Mutating a minibinder against YojE

The target is YojE from Bacillaceae, or possibly one domain of it: MAGSFDEILEAYRQVWKNRPLLDKGKSPEEILKEAIMRELEDRNSHPRVRKSIPEKYLFATSRIIESDLSSSEKVVLIQLHIELASQLKNGTDAQG

Starting binder: QEEEEEEDEEEEEAIRRARRIAKKFKKRLMRKFERSVARERARAEESGEDIEEEFEAIRLLRSLLGRSLRLFIEWILDEVRKRLQ

Predicted starting complex, target first:
Amino acid sequence: MAGSFDEILEAYRQVWKNRPLLDKGKSPEEILKEAIMRELEDRNSHPRVRKSIPEKYLFATSRIIESDLSSSEKVVLIQLHIELASQLKNGTDAQG
Amino acid sequence: QEEEEEEDEEEEEAIRRARRIAKKFKKRLMRKFERSVARERARAEESGEDIEEEFEAIRLLRSLLGRSLRLFIEWILDEVRKRLQ
């Protein structure tokens, strides 16, 4: 239990190796959730070619499954992606 | 009345398309999942590890993949309904 977000963040970094993570002054939980949200919103891509959140969500799920992470690590990451994608969906509905 | 029927037909087509996409993705994803489980089992055999501790995680992961696909379908259907309103 202790250090679980540290471990989950490390697992995320094994799958998304080339993503710079802005971690100054942030907890592992904050760093991880911000990275996942940025990926789901495709913020690293030029606005004209950004993929939709549902598309990025499916891509992330597939990428995690294909990785060399243990099934336990995959469960945690996929659970977190489901939670954050649901938050983005609800937040988009509330704003829109 | 003709406009309502046309909008219903558009919604039905969008739903069918979303379900076809989800079905194709589900087949592909499950194939990848089974390969990843096979790789995990092979690594455990090489190291002499028992994979029993991962059995529950594998079951949960299979269930989560179903949830993931349902969330995708719900999201697409919501987007379609918004466009038709």
């Amino acid at each position: 239990m202790a250090g679980s977000f540290d471990e989950i963040l490390e697992a995320y970094r094994q799958v998304w190796k080339n993503r710079p993570l802005l971690d100054k002054g942030k907890s592992p939980e904050e760093i991880l959730k911000e990275a996942i949200m940025r990926e789901l919103e495709d913020r690293n891509s030029h606005p004209r070619v950004r993929k939709s959140i549902p598309e990025k969500y499916l891509f992330a799920t597939s990428r995690i499954i294909e990785s060399d992470l243990s099934s336990s690590e995959k469960v945690v990451l996929i659970q977190l992606h489901i939670e954050l994608a649901s938050q983005l969906k609800n937040g988009t509905d509330a704003q829109g | 009345q003709e406009e309502e029927e046309e909008e219903d037909e558009e919604e039905e087509e969008a739903i069918r398309r979303a379900r076809r996409i989800a079905k194709k993705f589900k087949k592909r994803l499950m194939r990848k999942f089974e390969r990843s489980v096979a790789r995990e089992r092979a690594r455990a055999e090489e190291s002499g590890e028992d994979i029993e501790e991962e059995f529950e995680a594998i079951r949960l992961l299979r269930s989560l993949l179903g949830r993931s696909l349902r969330l995708f379908i719900e999201w697409i259907l919501d987007e379609v309904r918004k466009r038709l309103q």

All structures here, and all verdicts on whether binding rises, falls or holds steady, come from computation rather than measurement.

Problem 1. With the starting binder as the reference, what does F33M/L64H do? Solution. Computed binding goes down sharply. In the reference, F33 on the binder's first helix lies against target I65, and L64 on its second helix meets target V75, I78 and Q79. The mutant cannot be placed reliably, so its contacts are unknown. A polar histidine may suit that largely greasy patch poorly, but the two mutations are not tested apart.

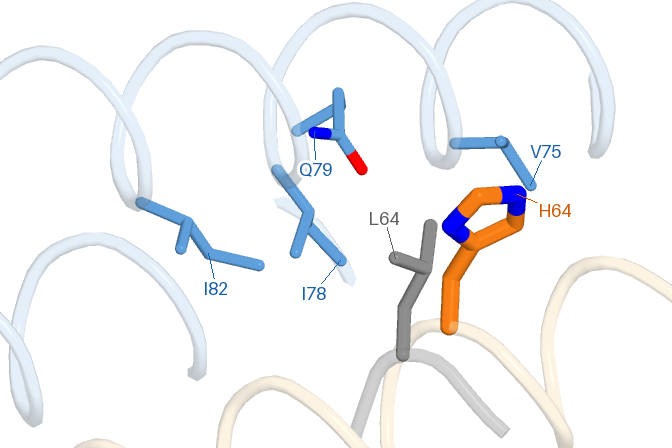
L64H, with the old side chain in gray, the new one in orange, and target V75, I78, Q79 and I82 in blue. The close-ups each come from a single predicted structure, whose polar contacts are dashed; a bond that most other predictions lack is treated as absent in the text.

Problem 2. How does L29F, on the first helix, fare? Solution. It is predicted to bind far worse. The leucine touches target S62 and I65, whereas the phenylalanine keeps only S62. Binder S36 gains a hydrogen bond to target K74, but binder R39 and R43 lose their links to target E66 and D68. The broad ring probably fits the leucine's space badly and shifts the helix.

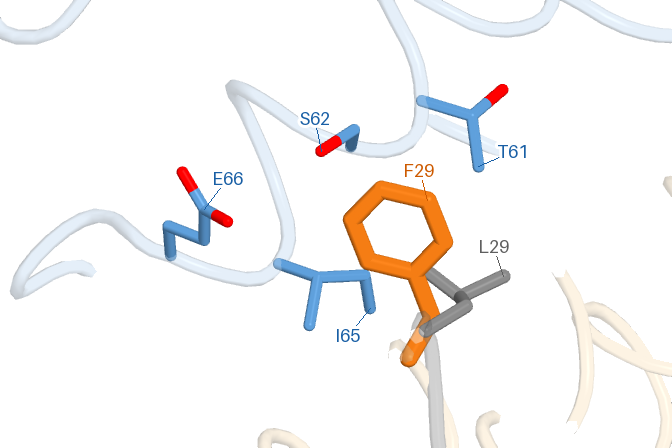
L29F beside target T61, S62, I65 and E66.

Problem 3. What happens with a polar side chain there, in L29N? Solution. Computed binding drops steeply. The asparagine forms a hydrogen bond with target S62 but gives up target I65, and binder K32 loses its own hydrogen bond to S62. Binder R39 and R43 again let go. Both replacements lose I65, suggesting that leucine's shape matters along with its nonpolar character.

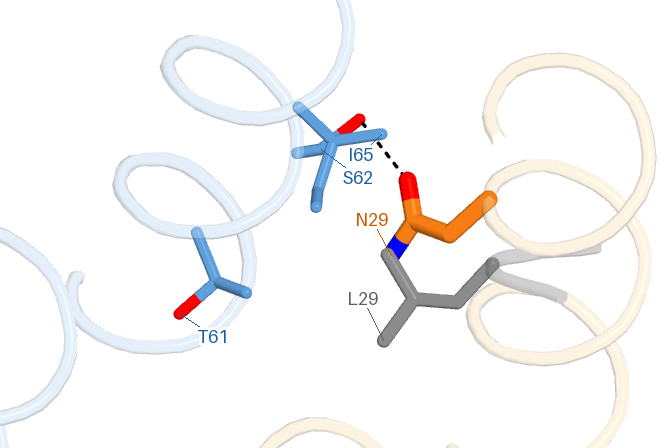
L29N with target T61, S62 and I65.

Problem 4. What is the effect of L61Y, on the second helix? Solution. The mutant is predicted to bind much worse. Binder L61 nestles among target I65, S71, K74 and V75. No dependable arrangement of the complex emerges with tyrosine, so the explanation is an inference: a site this enclosed may lack room for a long, rigid ring.

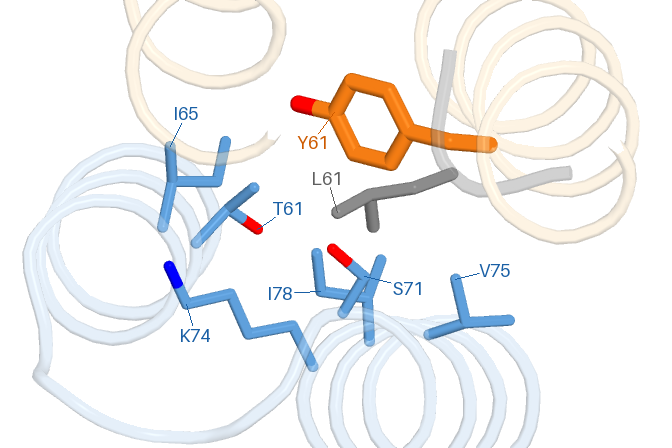
L61Y among target T61, I65, S71, K74, V75 and I78.

Problem 5. How does a smaller ring, L61H, compare with the reference? Solution. Computed binding goes down a long way. Histidine retains target K74 and V75 but loses I65 and S71. Some contacts appear elsewhere, while polar links from binder R39, R43 and E54 disappear. Taken with the tyrosine mutant, this suggests that the site prefers a branched aliphatic side chain to a flat ring bearing polar atoms.

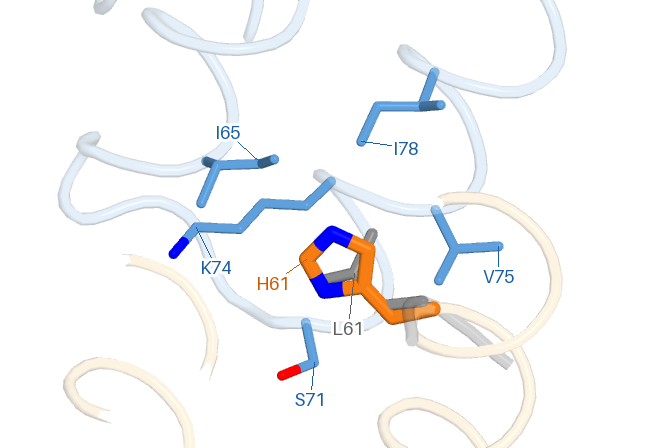
L61H with target I65, S71, K74, V75 and I78.

Problem 6. What follows from R43N, on the first helix? Solution. The mutant is predicted to bind worse. The arginine forms a salt bridge with target D68, while the short, neutral asparagine finds no lasting partner. Hydrogen bonds from binder K32, R39 and E54 also go, so the bridge may help steady this version of the interface.

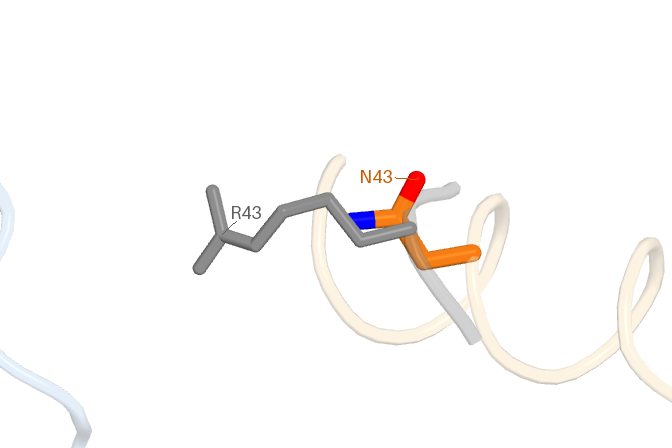
R43N, with the old binder laid onto the new pose and no target residue close enough to be drawn.

Problem 7. And what of R43Y? Solution. Computed binding goes down. Tyrosine makes no persistent contact in place of the bridge to target D68, and binder E54 and A57 lose hold of target S72. Since both a small and a large neutral residue fall short, arginine's charge and reach are the likely assets.

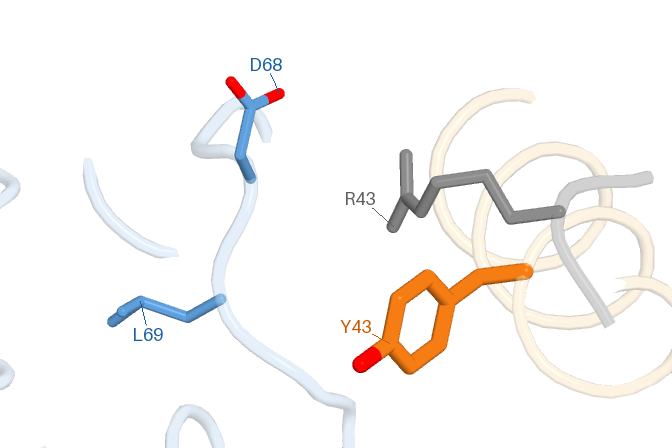
R43Y near target D68 and L69.

Problem 8. What does adding a hydroxyl through F25Y do? Solution. Computed binding stays about the same, and the mutation is not kept. On the first helix, the phenylalanine rests on target L58 and S62, and the tyrosine rests on L58 alone. The ring's contact with L58 appears to be the more useful one.

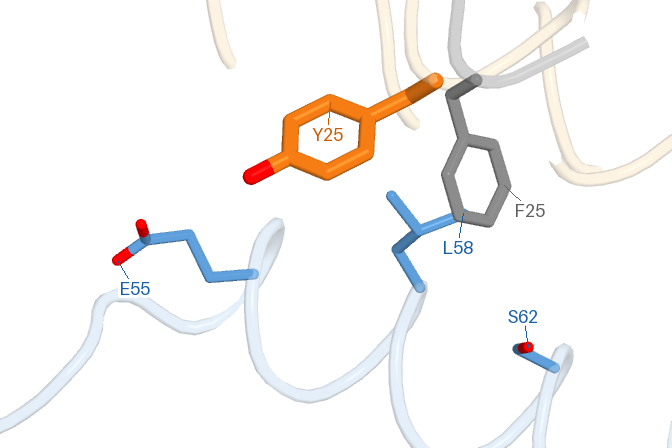
F25Y beside target E55, L58 and S62.

Problem 9. How do the two charge reversals of R39E/E74K fare? Solution. Together they are predicted to make the design bind worse. Binder R39 donates a hydrogen bond to the backbone of target E66, which glutamate does not replace, and the bridge from binder R43 to target D68 also goes. Binder position 74 stays clear of the target in both forms. Repulsion between the new glutamate and acidic target E66 and D68 is plausible, though neither mutation is isolated.

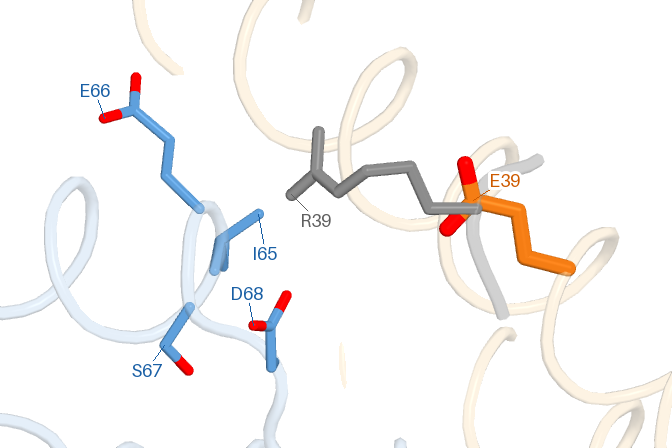
R39E with target I65, E66, S67 and D68.

Problem 10. What results from L65K/R67V, on the second helix? Solution. Computed binding falls heavily. In the reference, binder L65 meets target I65 and binder R67 leans on target I82; the mutant's position on the target is too uncertain to read. Lysine may bring charge into a nonpolar contact, and valine may be too short to reach I82. Either or both could be responsible.

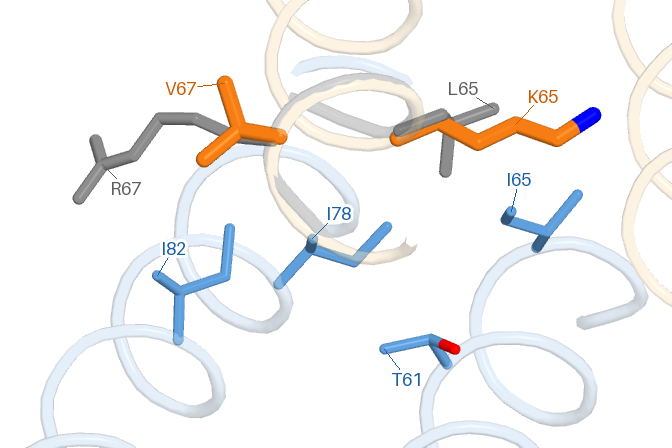
L65K/R67V with target T61, I65, I78 and I82.

Problem 11. What does K82N do near the binder's C-terminus? Solution. Predicted binding is essentially unchanged, and the starting binder remains the reference. The lysine's salt bridge with target D93 vanishes, and asparagine makes no stable contact instead. A bridge at the rim, where water competes for both charges, may be worth little.

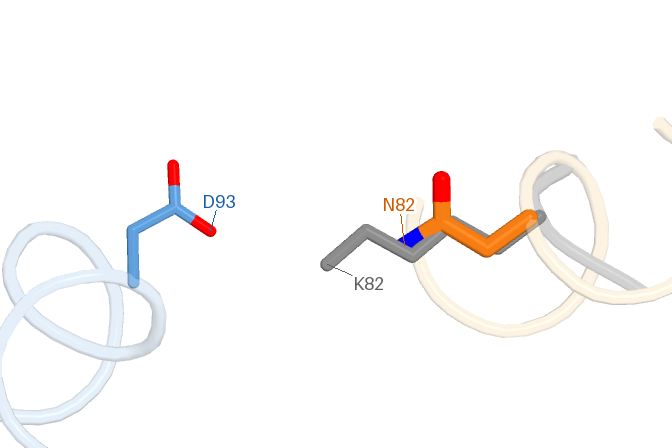
K82N and target D93.

Problem 12. How does K32L, on the first helix, fare? Solution. It is predicted to bind better and becomes the reference. The lysine has a hydrogen bond to target S62 and a salt bridge with target E66. Leucine gives up both and settles against target S62, I65 and E66. Binder S36 gains a hydrogen bond to target K74, although binder L29 and F33 lose touch with I65. Covering this surface with a nonpolar side chain seems to be worth more than the polar links it replaces.

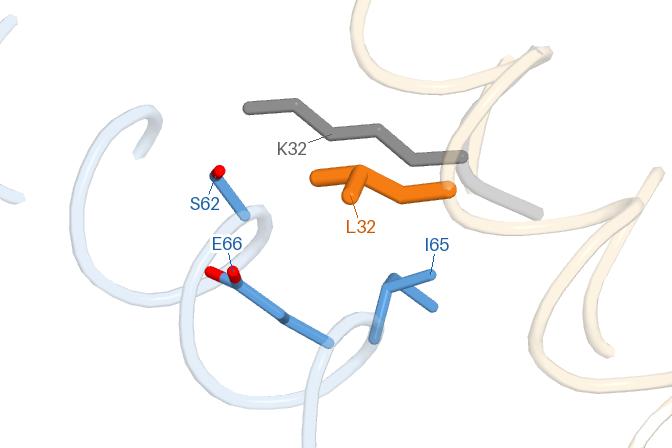
K32L beside target S62, I65 and E66.

Problem 13. With K32L in place, what does R28K/E40Q do? Solution. Computed binding goes down. Binder R28 only grazes target S62 and E66, and lysine makes no lasting contact. Binder E40 lies against target S70 and hydrogen-bonds to both the backbone and side chain of target S71, whereas glutamine bonds to the backbone of target L69. Binder E54 also loses its bonds to target S72. A carboxylate suits the free backbone NH groups at the start of a helix, which may explain the loss, but R28K cannot be excluded.

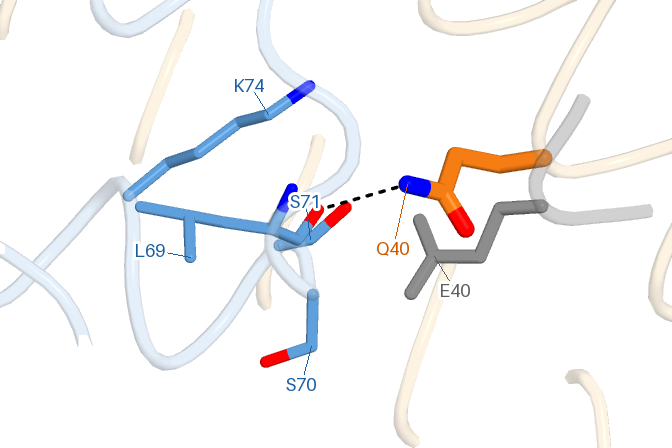
E40Q with target L69, S70, S71 and K74.

Problem 14. What is the effect of L32W/K82N? Solution. The mutant is predicted to bind worse. Tryptophan touches target I65 and bonds to its backbone, but lacks the leucine's contacts with target S62 and E66, and binder S36 and R39 lose hydrogen bonds. K82N again removes the bridge to target D93. That mutation alone is neutral in the starting binder, so tryptophan's bulk is the likelier cause.

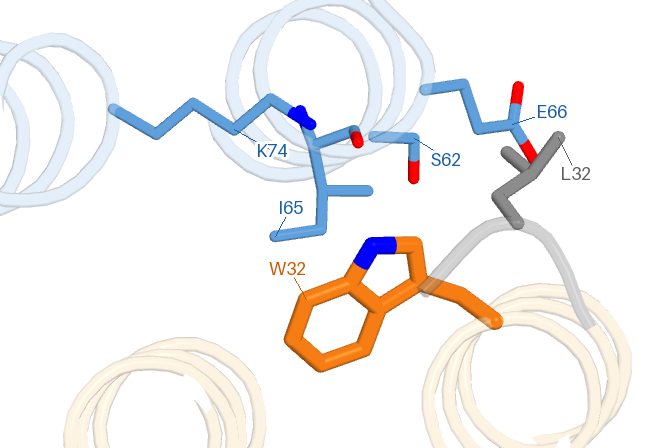
L32W among target S62, I65, E66 and K74.

Problem 15. What happens with W75L/E79Q, on the second helix? Solution. Computed binding goes up, and both mutations join K32L in the reference. The tryptophan spans target P54, Y57, A85, S86 and K89; leucine trades A85 and S86 for I53. Binder Q79 keeps the glutamate's contact with target P54 but not its salt bridge to K89. Binder L71 and F72 now reach target Y57, suggesting that a smaller residue at 75 lets the helix seat more closely, though the credit belongs to the pair.

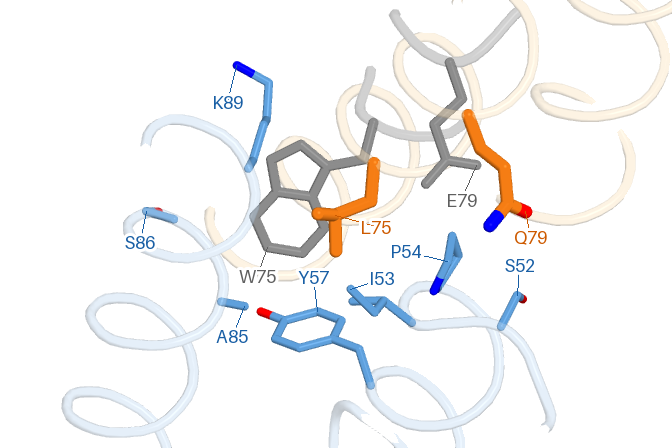
W75L/E79Q with target S52, I53, P54, Y57, A85, S86 and K89.

Problem 16. How does L32N compare with this reference? Solution. It is predicted to bind worse. Here the leucine lies against target E66, and asparagine hydrogen-bonds to that residue instead. Meanwhile binder S36 and R39 lose their bonds to target K74 and the E66 backbone. With lysine, tryptophan and asparagine all behind leucine, the position appears to favor a nonpolar side chain of moderate size.

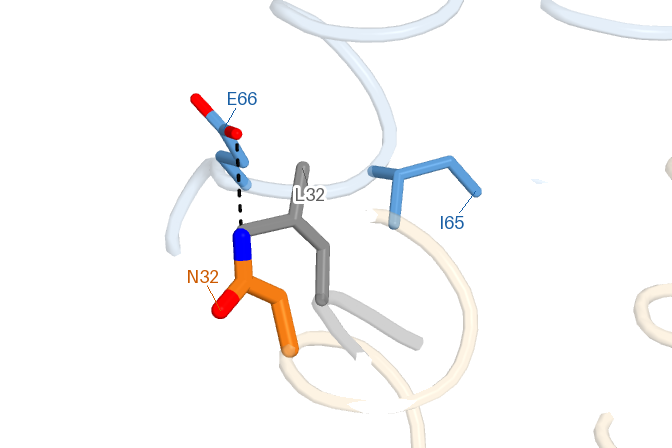
L32N beside target I65 and E66.

Problem 17. What does A57E/L64T do on the second helix? Solution. Computed binding goes down. Binder A57 fits against target S71 and S72, which glutamate merely brushes. Threonine touches target I78 in place of the leucine's contacts with target V75 and Q79. Binder E54 loses its bonds to target S72, and binder L61 parts from target I65. Crowding at 57 and reduced nonpolar coverage at 64 are both plausible, and this mutant cannot separate them.

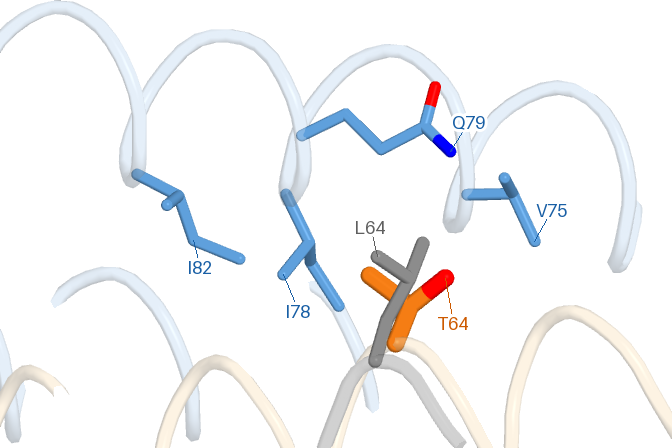
L64T with target V75, I78, Q79 and I82.

Problem 18. What comes of L65W, on the same helix? Solution. The mutant is predicted to bind far worse. Tryptophan touches target I65 as leucine does, but binder F25 and L29 lose target T61, and binder R39 loses a salt bridge with target D68. Binder S68 gains a backbone hydrogen bond to target Y57. The large ring may wedge the first helix away, although the contacts only partly explain so large a drop.

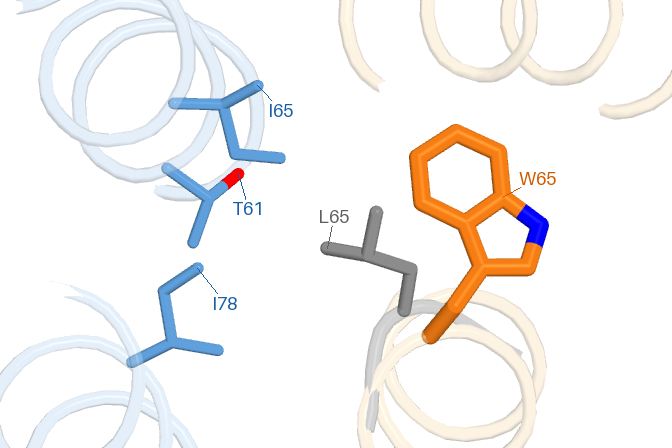
L65W beside target T61, I65 and I78.

The best design overall carries K32L/W75L/E79Q, has a confidently modelled interface, and is predicted to bind better than the starting binder: QEEEEEEDEEEEEAIRRARRIAKKFKKRLMRLFERSVARERARAEESGEDIEEEFEAIRLLRSLLGRSLRLFIELILDQVRKRLQ

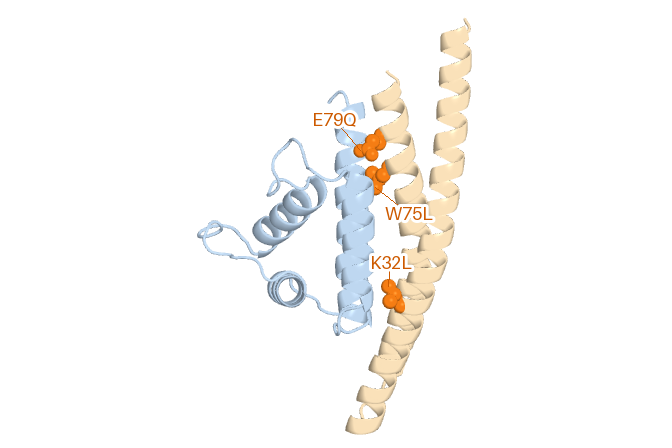
The final complex, with the target in pale blue, the binder in pale orange, and the side chains changed by K32L/W75L/E79Q as orange spheres.

Against YojE, the predictions favor a core of medium-sized aliphatic side chains. Binder leucines 29, 61 and 65 gather around target I65, with binder L32 beside target E66 and binder L64 on target V75. Rings at 29, 61 and 65 bring large predicted losses, and asparagine at 29 or 32 loses ground despite making a hydrogen bond. Binder position 25 accepts phenylalanine or tyrosine against target L58. Around target P54 and Y57, binder L71 and F72 provide packing, and L75 with Q79 is favored as a pair.

At the polar edge, the predictions favor keeping the binder's arginines near target E66 and D68: R43 supplies the salt bridge in the starting design, and R39 does so in the final one. They also favor retaining binder E40 and E54 to bond with target S71 and S72, with a small A57 alongside, though this evidence is indirect or comes from paired mutations. The charge at binder position 82 appears dispensable. The changes to avoid are bulky or polar residues in the leucine core and those that disturb the bonds to the target stretch from E66 to S72.